# A minibinder against Cryptosporidium prefoldin subunit 6

The target is subunit 6 of Cryptosporidium prefoldin, a chaperone complex that hands unfolded proteins to a chaperonin. The site comprises stretches of two helices and the strands that lie between them in the chain. The binder is a helical protein of 73 residues. Every structure and binding effect described here is inferred by computation, and none has been measured.

Target sequence: MVSTSNEHELITKEFLETQKKFEQINERRRILVAQESENQMVSKELELLESDAVIYKLVGSVMVKQSLDDAKSTVSKRLEYITGEIESVNKSFESLQSKLVEKSNQLQKLQKA

Starting binder sequence: SEEERRRVPEGARYLERRYGPEPARFFREVMAKGSKARIRELKAAILLNAIQAGDMEEGDKAVADFLRPLLDQ

The predicted pose of the binder on its target:
């Protein structure tokens, strides 16, 4: 009598837990993609500058000269990090999405019986 | 020019609030006397410092967007 109801409740609980994780990873993915876009924008702006350009960097409240090469290197390293994080998050996103589909299918099969 | 007269004080106030008085003063100086090359350096610096601060705010983008048409020639 209670076996199918208990199974349905367990799968429903697992679905909701997975859905919560999916929403968390999706939000992190959105943030990372926005950061990637912003860093790409800065990279393109730096490429437009003359080779003798001067970039001021804020260190605390003090403006300090920064070489163009150092500025470009900083952005490149930031993009490497962000791209790696997006690859990791994309794998988690796809895994959680597959689990949601699987649990949805399990719930549907229980209703057909 | 009239848009510039309105937007420069707004931009400077934003930069002062976020980054302090020295960046705001530098912004006003570049906008008053700067060549296109100096304005392009300023735009790049604003955007670079924003990402290094960990978060590009709407105000950083607004200031950069204001500068874009001045550099499209």
């Amino acid at each position: 009598m209670v076996s199918t109801s208990n199974e349905h409740e367990l799968i429903t609980k697992e679905f909701l837990e997975t859905q919560k994780k999916f929403e968390q990873i999706n939000e992190r993915r959105r943030i990372l993609v926005a950061q990637e876009s912003e860093n790409q924008m800065v990279s393109k702006e730096l490429e437009l500058l003359e080779s003798d350009a001067v970039i001021y960097k804020l260190v605390g409240s003090v403006m300090v000269k920064q070489s163009l090469d150092d500025a470009k290197s900083t952005v490149s390293k930031r993009l490497e990090y962000i791209t790696g994080e997006i690859e990791s998050v994309n794998k988690s996103f796809e895994s959680l999405q597959s689990k949601l589909v699987e649990k949805s299918n399990q719930l549907q099969k229980l209703q057909k019986a | 020019s009239e848009e510039e007269r309105r937007r420069v004080p707004e931009g400077a106030r934003y930069l002062e609030r976020r980054y302090g008085p020295e960046p705001a003063r530098f912004f006003r100086e570049v906008m008053a006397k700067g060549s296109k090359a100096r304005i392009r350096e300023l735009k790049a610096a604003i955007l670079l410092n924003a990402i290094q601060a960990g978060d590009m705010e709407e105000g950083d983008k607004a200031v950069a967007d204001f500068l874009r048409p001045l550099l499209d020639q």

## Contacts around the target's strands

The first mutant pairs L48I with N49P in the binder's helix 3, and predicted affinity falls steeply. In the starting design, binder Leu48 rests against target Val42 and Ala71, while binder Asn49 hydrogen-bonds to the backbone of target Tyr56 and Leu58. The mutant cannot be placed reliably on the target. Proline cannot reproduce asparagine's hydrogen bonding and tends to break helices, making it the likelier culprit, though the two substitutions are not separated.

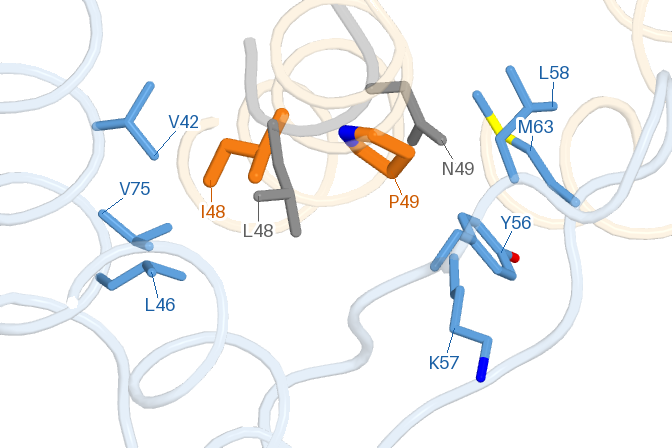
L48I and N49P near target Val42, Tyr56 and Leu58, with old side chains in gray, new ones in orange and target residues in blue. The close-ups each come from a single predicted structure, whose polar contacts are dashed; the text counts only contacts that most of the models share.

F26H with Q52L, also made from the starting design, is predicted to be advantageous. Binder His26, in helix 2, lies against target Tyr56 and Met63 just as the phenylalanine does. At binder position 52, a glutamine that only grazes the target gives way to a leucine resting on target Arg78, whose long carbon stem can suit a nonpolar partner. Binder Glu22 also gains a hydrogen bond to the backbone of target Met63. Either substitution could be responsible, and both are carried forward in the best design so far.

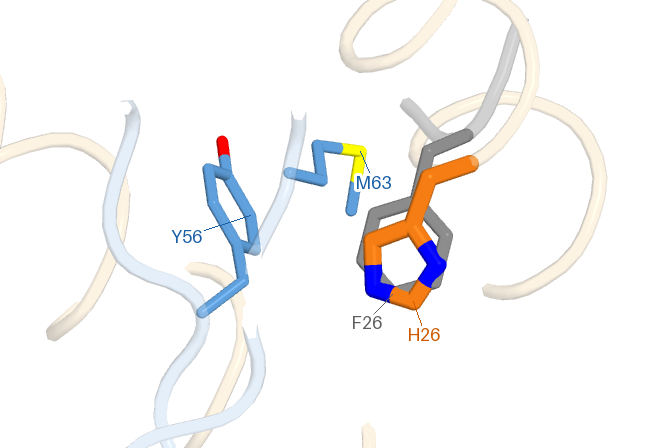
F26H beside target Tyr56 and Met63.

Adding L48Y and K61R is predicted to be tolerated, with little net change. Binder Leu48 now touches only target Val42, whereas tyrosine also reaches Ile55, Ala71, Thr74 and Val75 and hydrogen-bonds to Gln66. Binder Arg61 forms a salt bridge with target Glu38. However, binder Glu41 loses its hydrogen bond to the backbone of target Val54, which may offset these gains. The pair is not kept.

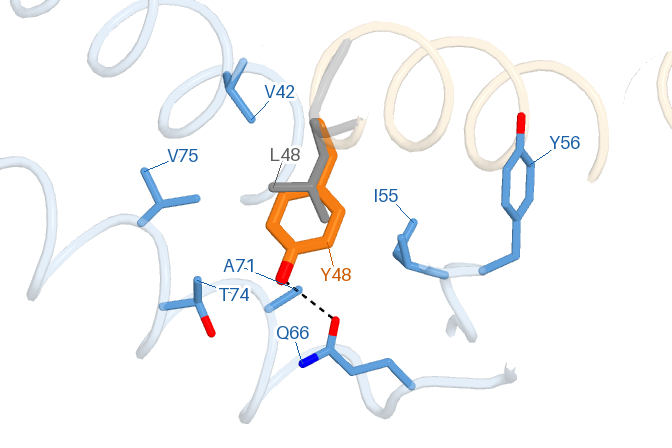
L48Y among target Val42, Ile55, Gln66, Ala71, Thr74 and Val75.

## Helix 2 and the neighbouring face of helix 3

The mutant carrying P23I and L52K is expected to be a weaker binder than the best design so far. Binder Ile23 keeps the proline's contacts with target Leu58 and Met63. Binder Lys52, however, only brushes target Arg78, where leucine sits firmly. A positive charge near target Lys57 and Arg78 is a plausible cause of the decline.

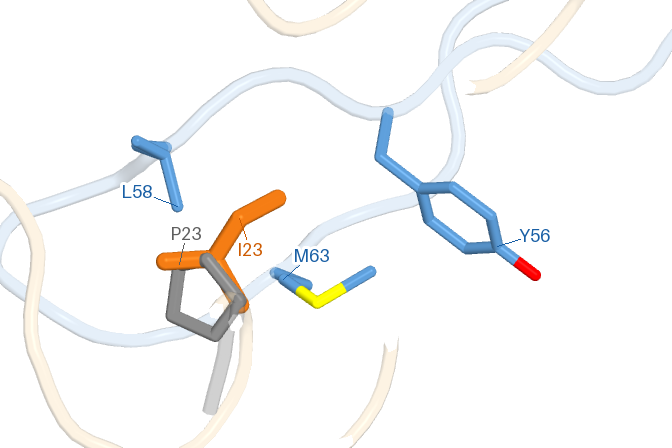
P23I near target Tyr56, Leu58 and Met63.

With H26L and K43H, predicted affinity falls sharply. Binder Leu26 retains target Tyr56 but loses Met63, and the hydrogen bond from binder Glu22 to that methionine's backbone disappears. Binder His43 hydrogen-bonds to target Glu45, where lysine forms a salt bridge. Histidine is shorter and mostly uncharged, so the mutant probably weakens two separate parts of the interface.

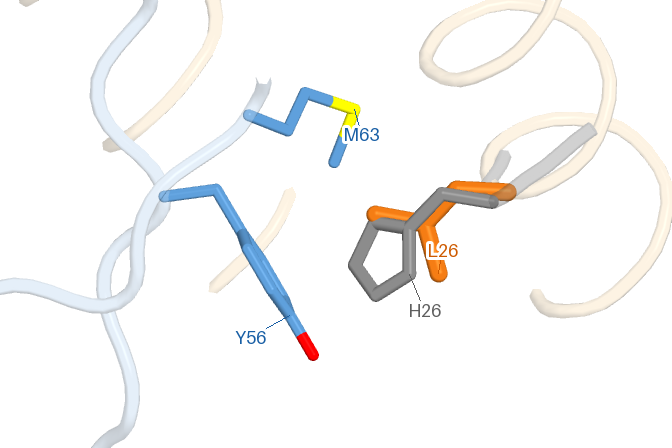
H26L beside target Tyr56 and Met63.

R40P, A45D, I46F and N49W together are predicted to be severely damaging, and no dependable bound arrangement emerges. In the best design so far, binder Arg40 leans on target Leu48 and Leu49, and binder Ala45 sits against target Tyr56, which binder Ile46 only skims. Aspartate would put a charge into that close contact, proline could distort helix 3, and bulky tryptophan is unlikely to preserve the bonds from binder Asn49 to the target backbone.

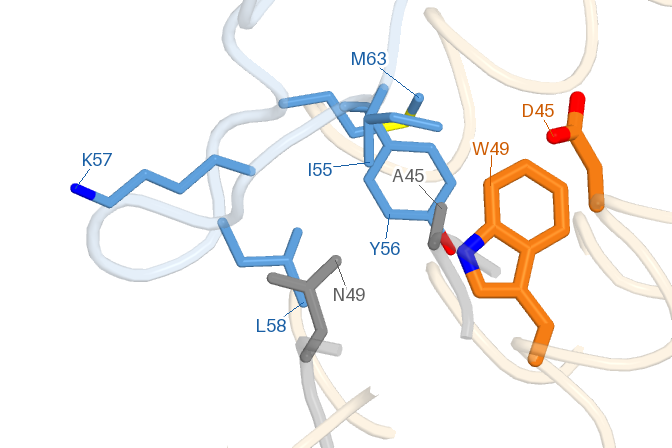
N49W and A45D near target Ile55, Tyr56 and Leu58, with the mutant laid onto the earlier design's pose.

## Helix 3 along the target's helices

The combination of H26F, L47R, L52Q and P69S is predicted to be very harmful. Binder Leu47 touches target Glu45, and arginine turns this into a salt bridge while also reaching target Val42. But the mutant reverses both retained substitutions, and binder Gln52 makes only glancing contact with target Arg78. Binder position 69 has no lasting target contact in either form. The new salt bridge is not enough to offset the mutant's costs, and the arginine may itself be one of them.

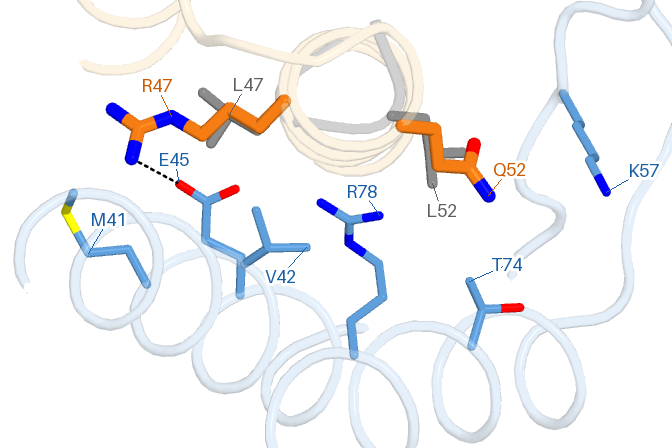
L47R and L52Q near target Val42, Glu45, Lys57 and Arg78.

A mutant with R40M, E41Q, K43R and I51A is expected to be a much weaker binder. The first three substitutions preserve, respectively, the contact with target Leu48 and Leu49, the hydrogen bond to target Val54 and the salt bridge with target Glu45. Binder Ala51 keeps its backbone hydrogen bond to target Arg78 but gives up isoleucine's contacts with target Glu38, Asn39 and Val42. That vacated space is the most visible explanation, though it is not tested alone.

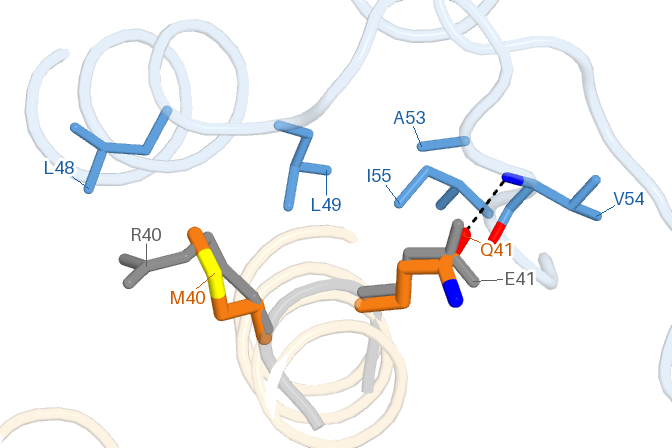
E41Q and R40M near target Leu48, Leu49, Ala53 and Val54.

E22V with A44I brings a large fall in predicted affinity. Binder Val22 cannot make glutamate's hydrogen bond to the backbone of target Met63 and hardly reaches that residue. Binder Ile44 presses on target Glu45, Leu46, Leu49 and Ile55, which alanine only approaches, yet other contacts are lost, including that of binder His26 with target Tyr56. The larger side chain may act as a wedge where the surfaces already lie close.

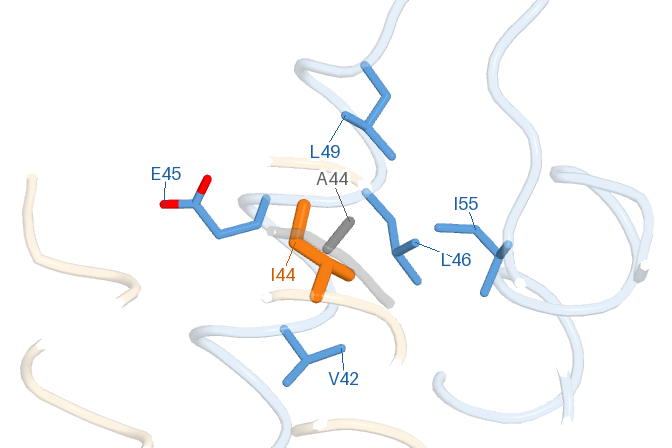
A44I among target Glu45, Leu46, Leu49 and Ile55.

E22Q, R40N, I51Y and L52F are jointly predicted to be highly damaging. The mutant has no trustworthy placement, so only the old contacts offer clues. Binder Ile51 fits against target Glu38, Asn39 and Val42, and binder Leu52 against target Arg78, where adjacent aromatic rings may be too bulky. Binder Asn40 also offers less carbon than arginine to target Leu48 and Leu49.

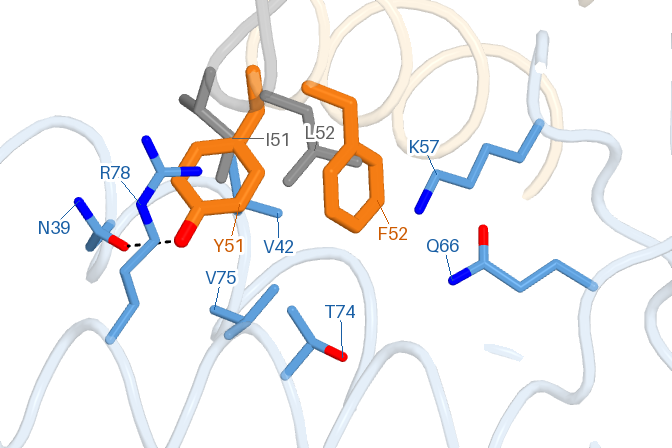
I51Y and L52F near target Asn39, Val42, Lys57 and Arg78.

Predicted affinity falls with P23A, H26F, I51V and L52Q. Binder Ala23 keeps target Leu58 but loses Met63, and binder Gln52 no longer rests on target Arg78. Binder Phe26 and Val51 keep the partners of the residues they replace. Reduced nonpolar contact at positions 23 and 52 could account for the result.

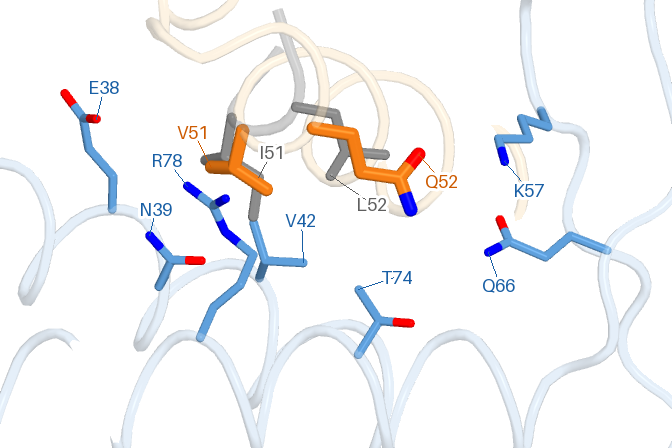
I51V and L52Q near target Glu38, Asn39, Val42 and Arg78.

## The two ends of helix 3

R40L, E41V, I46E and D55V make a mutant that is expected to bind far more weakly, and its position on the target is uncertain. Replacing binder Asp55 removes a negative charge near target Glu38, which ought to relieve repulsion. Valine at position 41, however, has no polar side chain to replace glutamate's bond to the backbone of target Val54, and its branched shape is poorly suited to a helix. The individual effects remain unresolved.

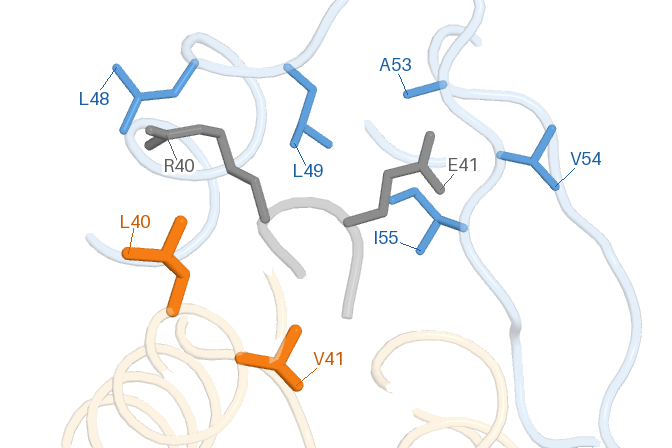
E41V and R40L near target Leu48, Leu49, Ala53 and Val54, with the mutant superimposed on the earlier design's pose.

The pair E41I and L52I is predicted to be very harmful, leaving no credible model of the complex. Binder Glu41 ordinarily touches target Ala53 and Ile55 and bonds to the Val54 backbone, while binder Leu52 lies on target Arg78. Isoleucine removes the polar group at one site and changes the shape at the other. Its branching close to the backbone may fit poorly at either.

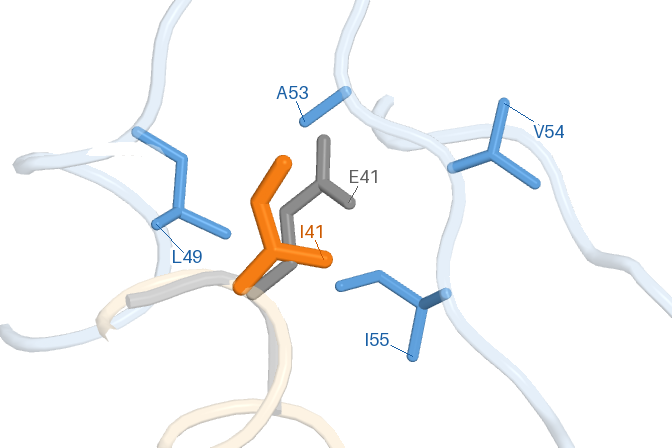
E41I near target Leu49, Ala53, Val54 and Ile55.

When L15I, K43Y, I51V and L52Q are combined, predicted affinity falls a long way. Binder Tyr43 still touches target Glu45 but cannot form lysine's salt bridge. Here binder Val51 loses both target Asn39 and the backbone hydrogen bond to target Arg78, and binder Gln52 also lets go of that arginine. Binder position 15 makes no steady contact with the target. The losses apparently outweigh a new hydrogen bond from binder Asp55 to target Gln35.

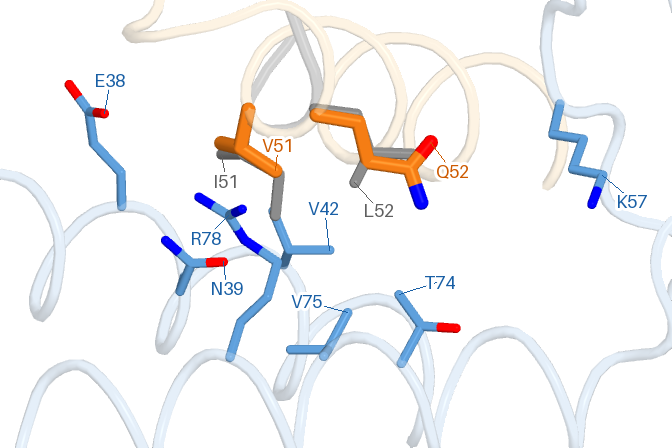
I51V and L52Q beside target Asn39, Val42, Thr74 and Arg78.

## The centre of the site and its rim

With Y19F, P23F, L48Y and D55G, predicted affinity rises. Binder Phe19 keeps tyrosine's contact with target Leu58, and binder Phe23 presents a broader nonpolar face than proline to target Leu58 and Met63. Binder Tyr48 extends beyond target Val42 to Ile55, Lys57, Ala71, Thr74 and Val75, and hydrogen-bonds to Gln66. Binder Gly55 removes the like charge beside target Glu38, to which the backbone of binder Met56 now hydrogen-bonds.

Because L48Y brings no net gain alongside K61R, the tyrosine cannot be given sole credit. All four substitutions are carried forward in the best design so far.

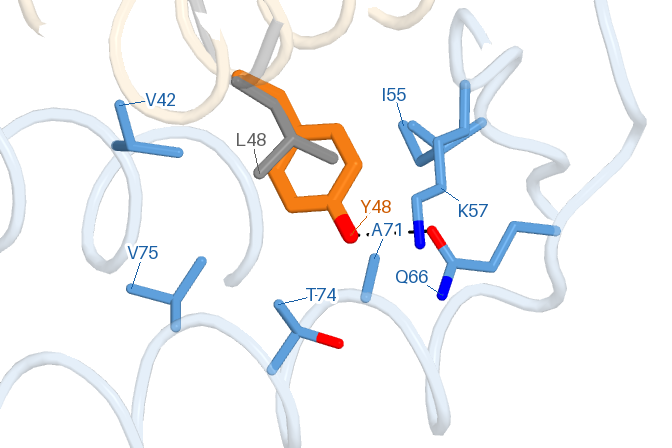
L48Y among target Val42, Ile55, Lys57, Gln66, Ala71, Thr74 and Val75.

Y48V, N49L, I51Q and M56N are predicted to be severely damaging to this design, and the mutant finds no reliable fit. Valine is too short to span the space that binder Tyr48 fills, and leucine cannot replace the hydrogen bonds of binder Asn49. Polar side chains also replace binder Ile51, which lies against target Val42, and binder Met56, which lies against target Met41. Any of these losses could contribute.

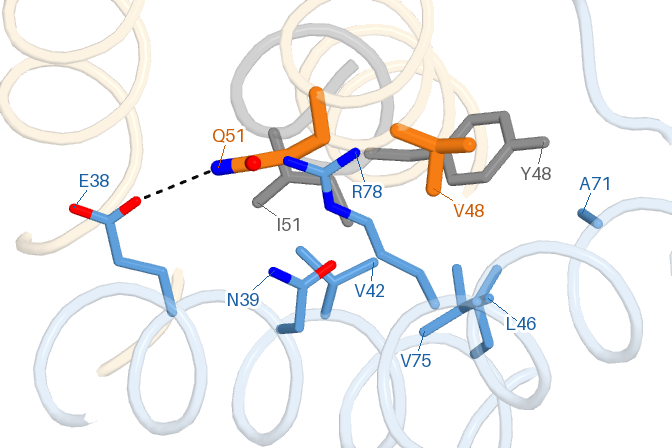
Y48V and I51Q near target Glu38, Asn39, Val42, Val75 and Arg78.

R40Q with E41D is predicted to be harmless, but brings no gain and is not kept. Binder Gln40 covers target Leu48 and Leu49 as arginine does, suggesting that the carbon stem matters more than the charge. Binder Asp41 keeps target Ala53 but loses the hydrogen bond to the Val54 backbone. That bond therefore seems dispensable here, and its loss alone probably does not explain the earlier valine and isoleucine mutants at position 41.

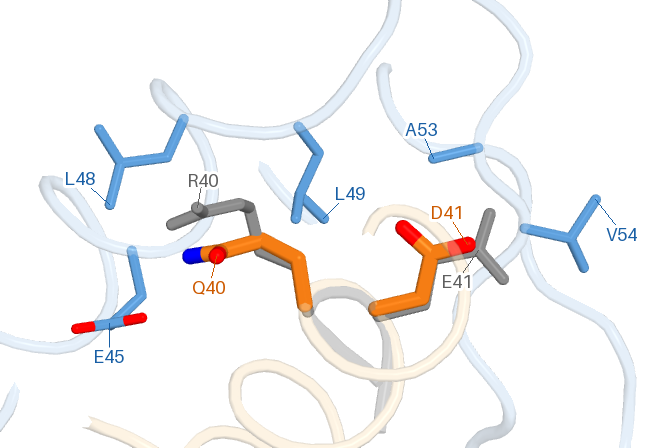
E41D and R40Q near target Leu48, Leu49, Ala53 and Val54.

The mutant with L47I and Y48R is expected to be a far weaker binder. Binder Ile47 touches target Met41 and Glu45, making more contact than leucine. Binder Arg48 keeps target Val42 and the hydrogen bond to Gln66 but loses tyrosine's other partners. Hydrogen bonds from binder Glu22 and Ile51 also disappear. The space around position 48 seems to prefer an uncharged side chain with a substantial nonpolar surface.

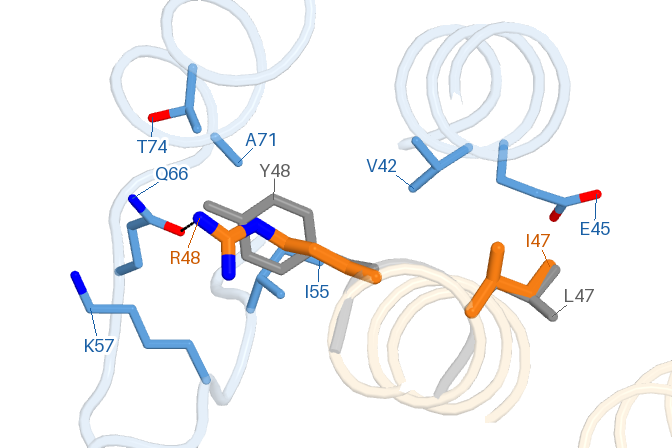
Y48R and L47I near target Val42, Glu45, Ile55 and Gln66.

## The whole interface

The best design overall carries Y19F, P23F, F26H, L48Y, Q52L and D55G. It is expected to be a much stronger binder than the starting design, and its interface is modelled with confidence.

Final binder sequence: SEEERRRVPEGARYLERRFGPEFARHFREVMAKGSKARIRELKAAILYNAILAGGMEEGDKAVADFLRPLLDQ

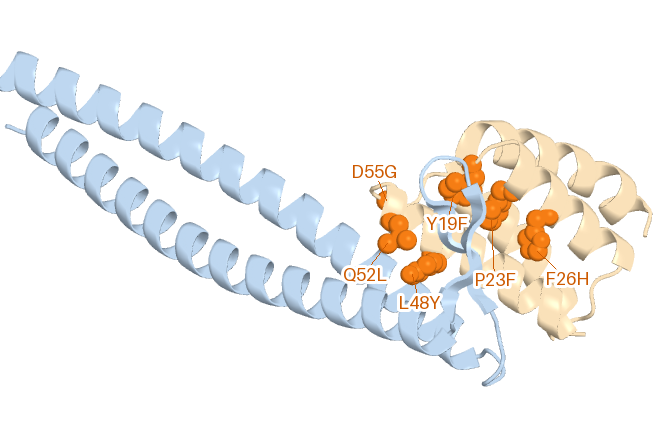
The final complex, with the target in pale blue, the binder in pale orange and side chains that differ from the start as orange spheres.

Because every mutant combines substitutions, the preferences at single positions are inferences. The predictions favor a helix 3 that lays uncharged, largely nonpolar side chains across the site: Tyr48 between the target's helices and strands, Ile51 against target Val42, and Leu52 along target Lys57 and Arg78. Beside it, binder Phe19, Phe23 and His26 cover the patch formed by target Tyr56, Leu58 and Met63.

Among polar contacts, the predictions favor binder Asn49 and Glu22 bonding to the backbone of the target's strands, and a positive charge at binder position 43 facing target Glu45. Near target Glu38, they favor a loop with uncharged Gly55 followed by Met56. Binder positions 40 and 41 tolerate at least some other polar side chains.

The changes to avoid are those that accompany predicted losses: proline within helix 3, added bulk at binder positions 44 and 45, branched nonpolar residues at 41, positive charge at 48 or 52, and replacement of Asn49 or Ile51. An added contact is not enough if it comes at the expense of the surrounding fit.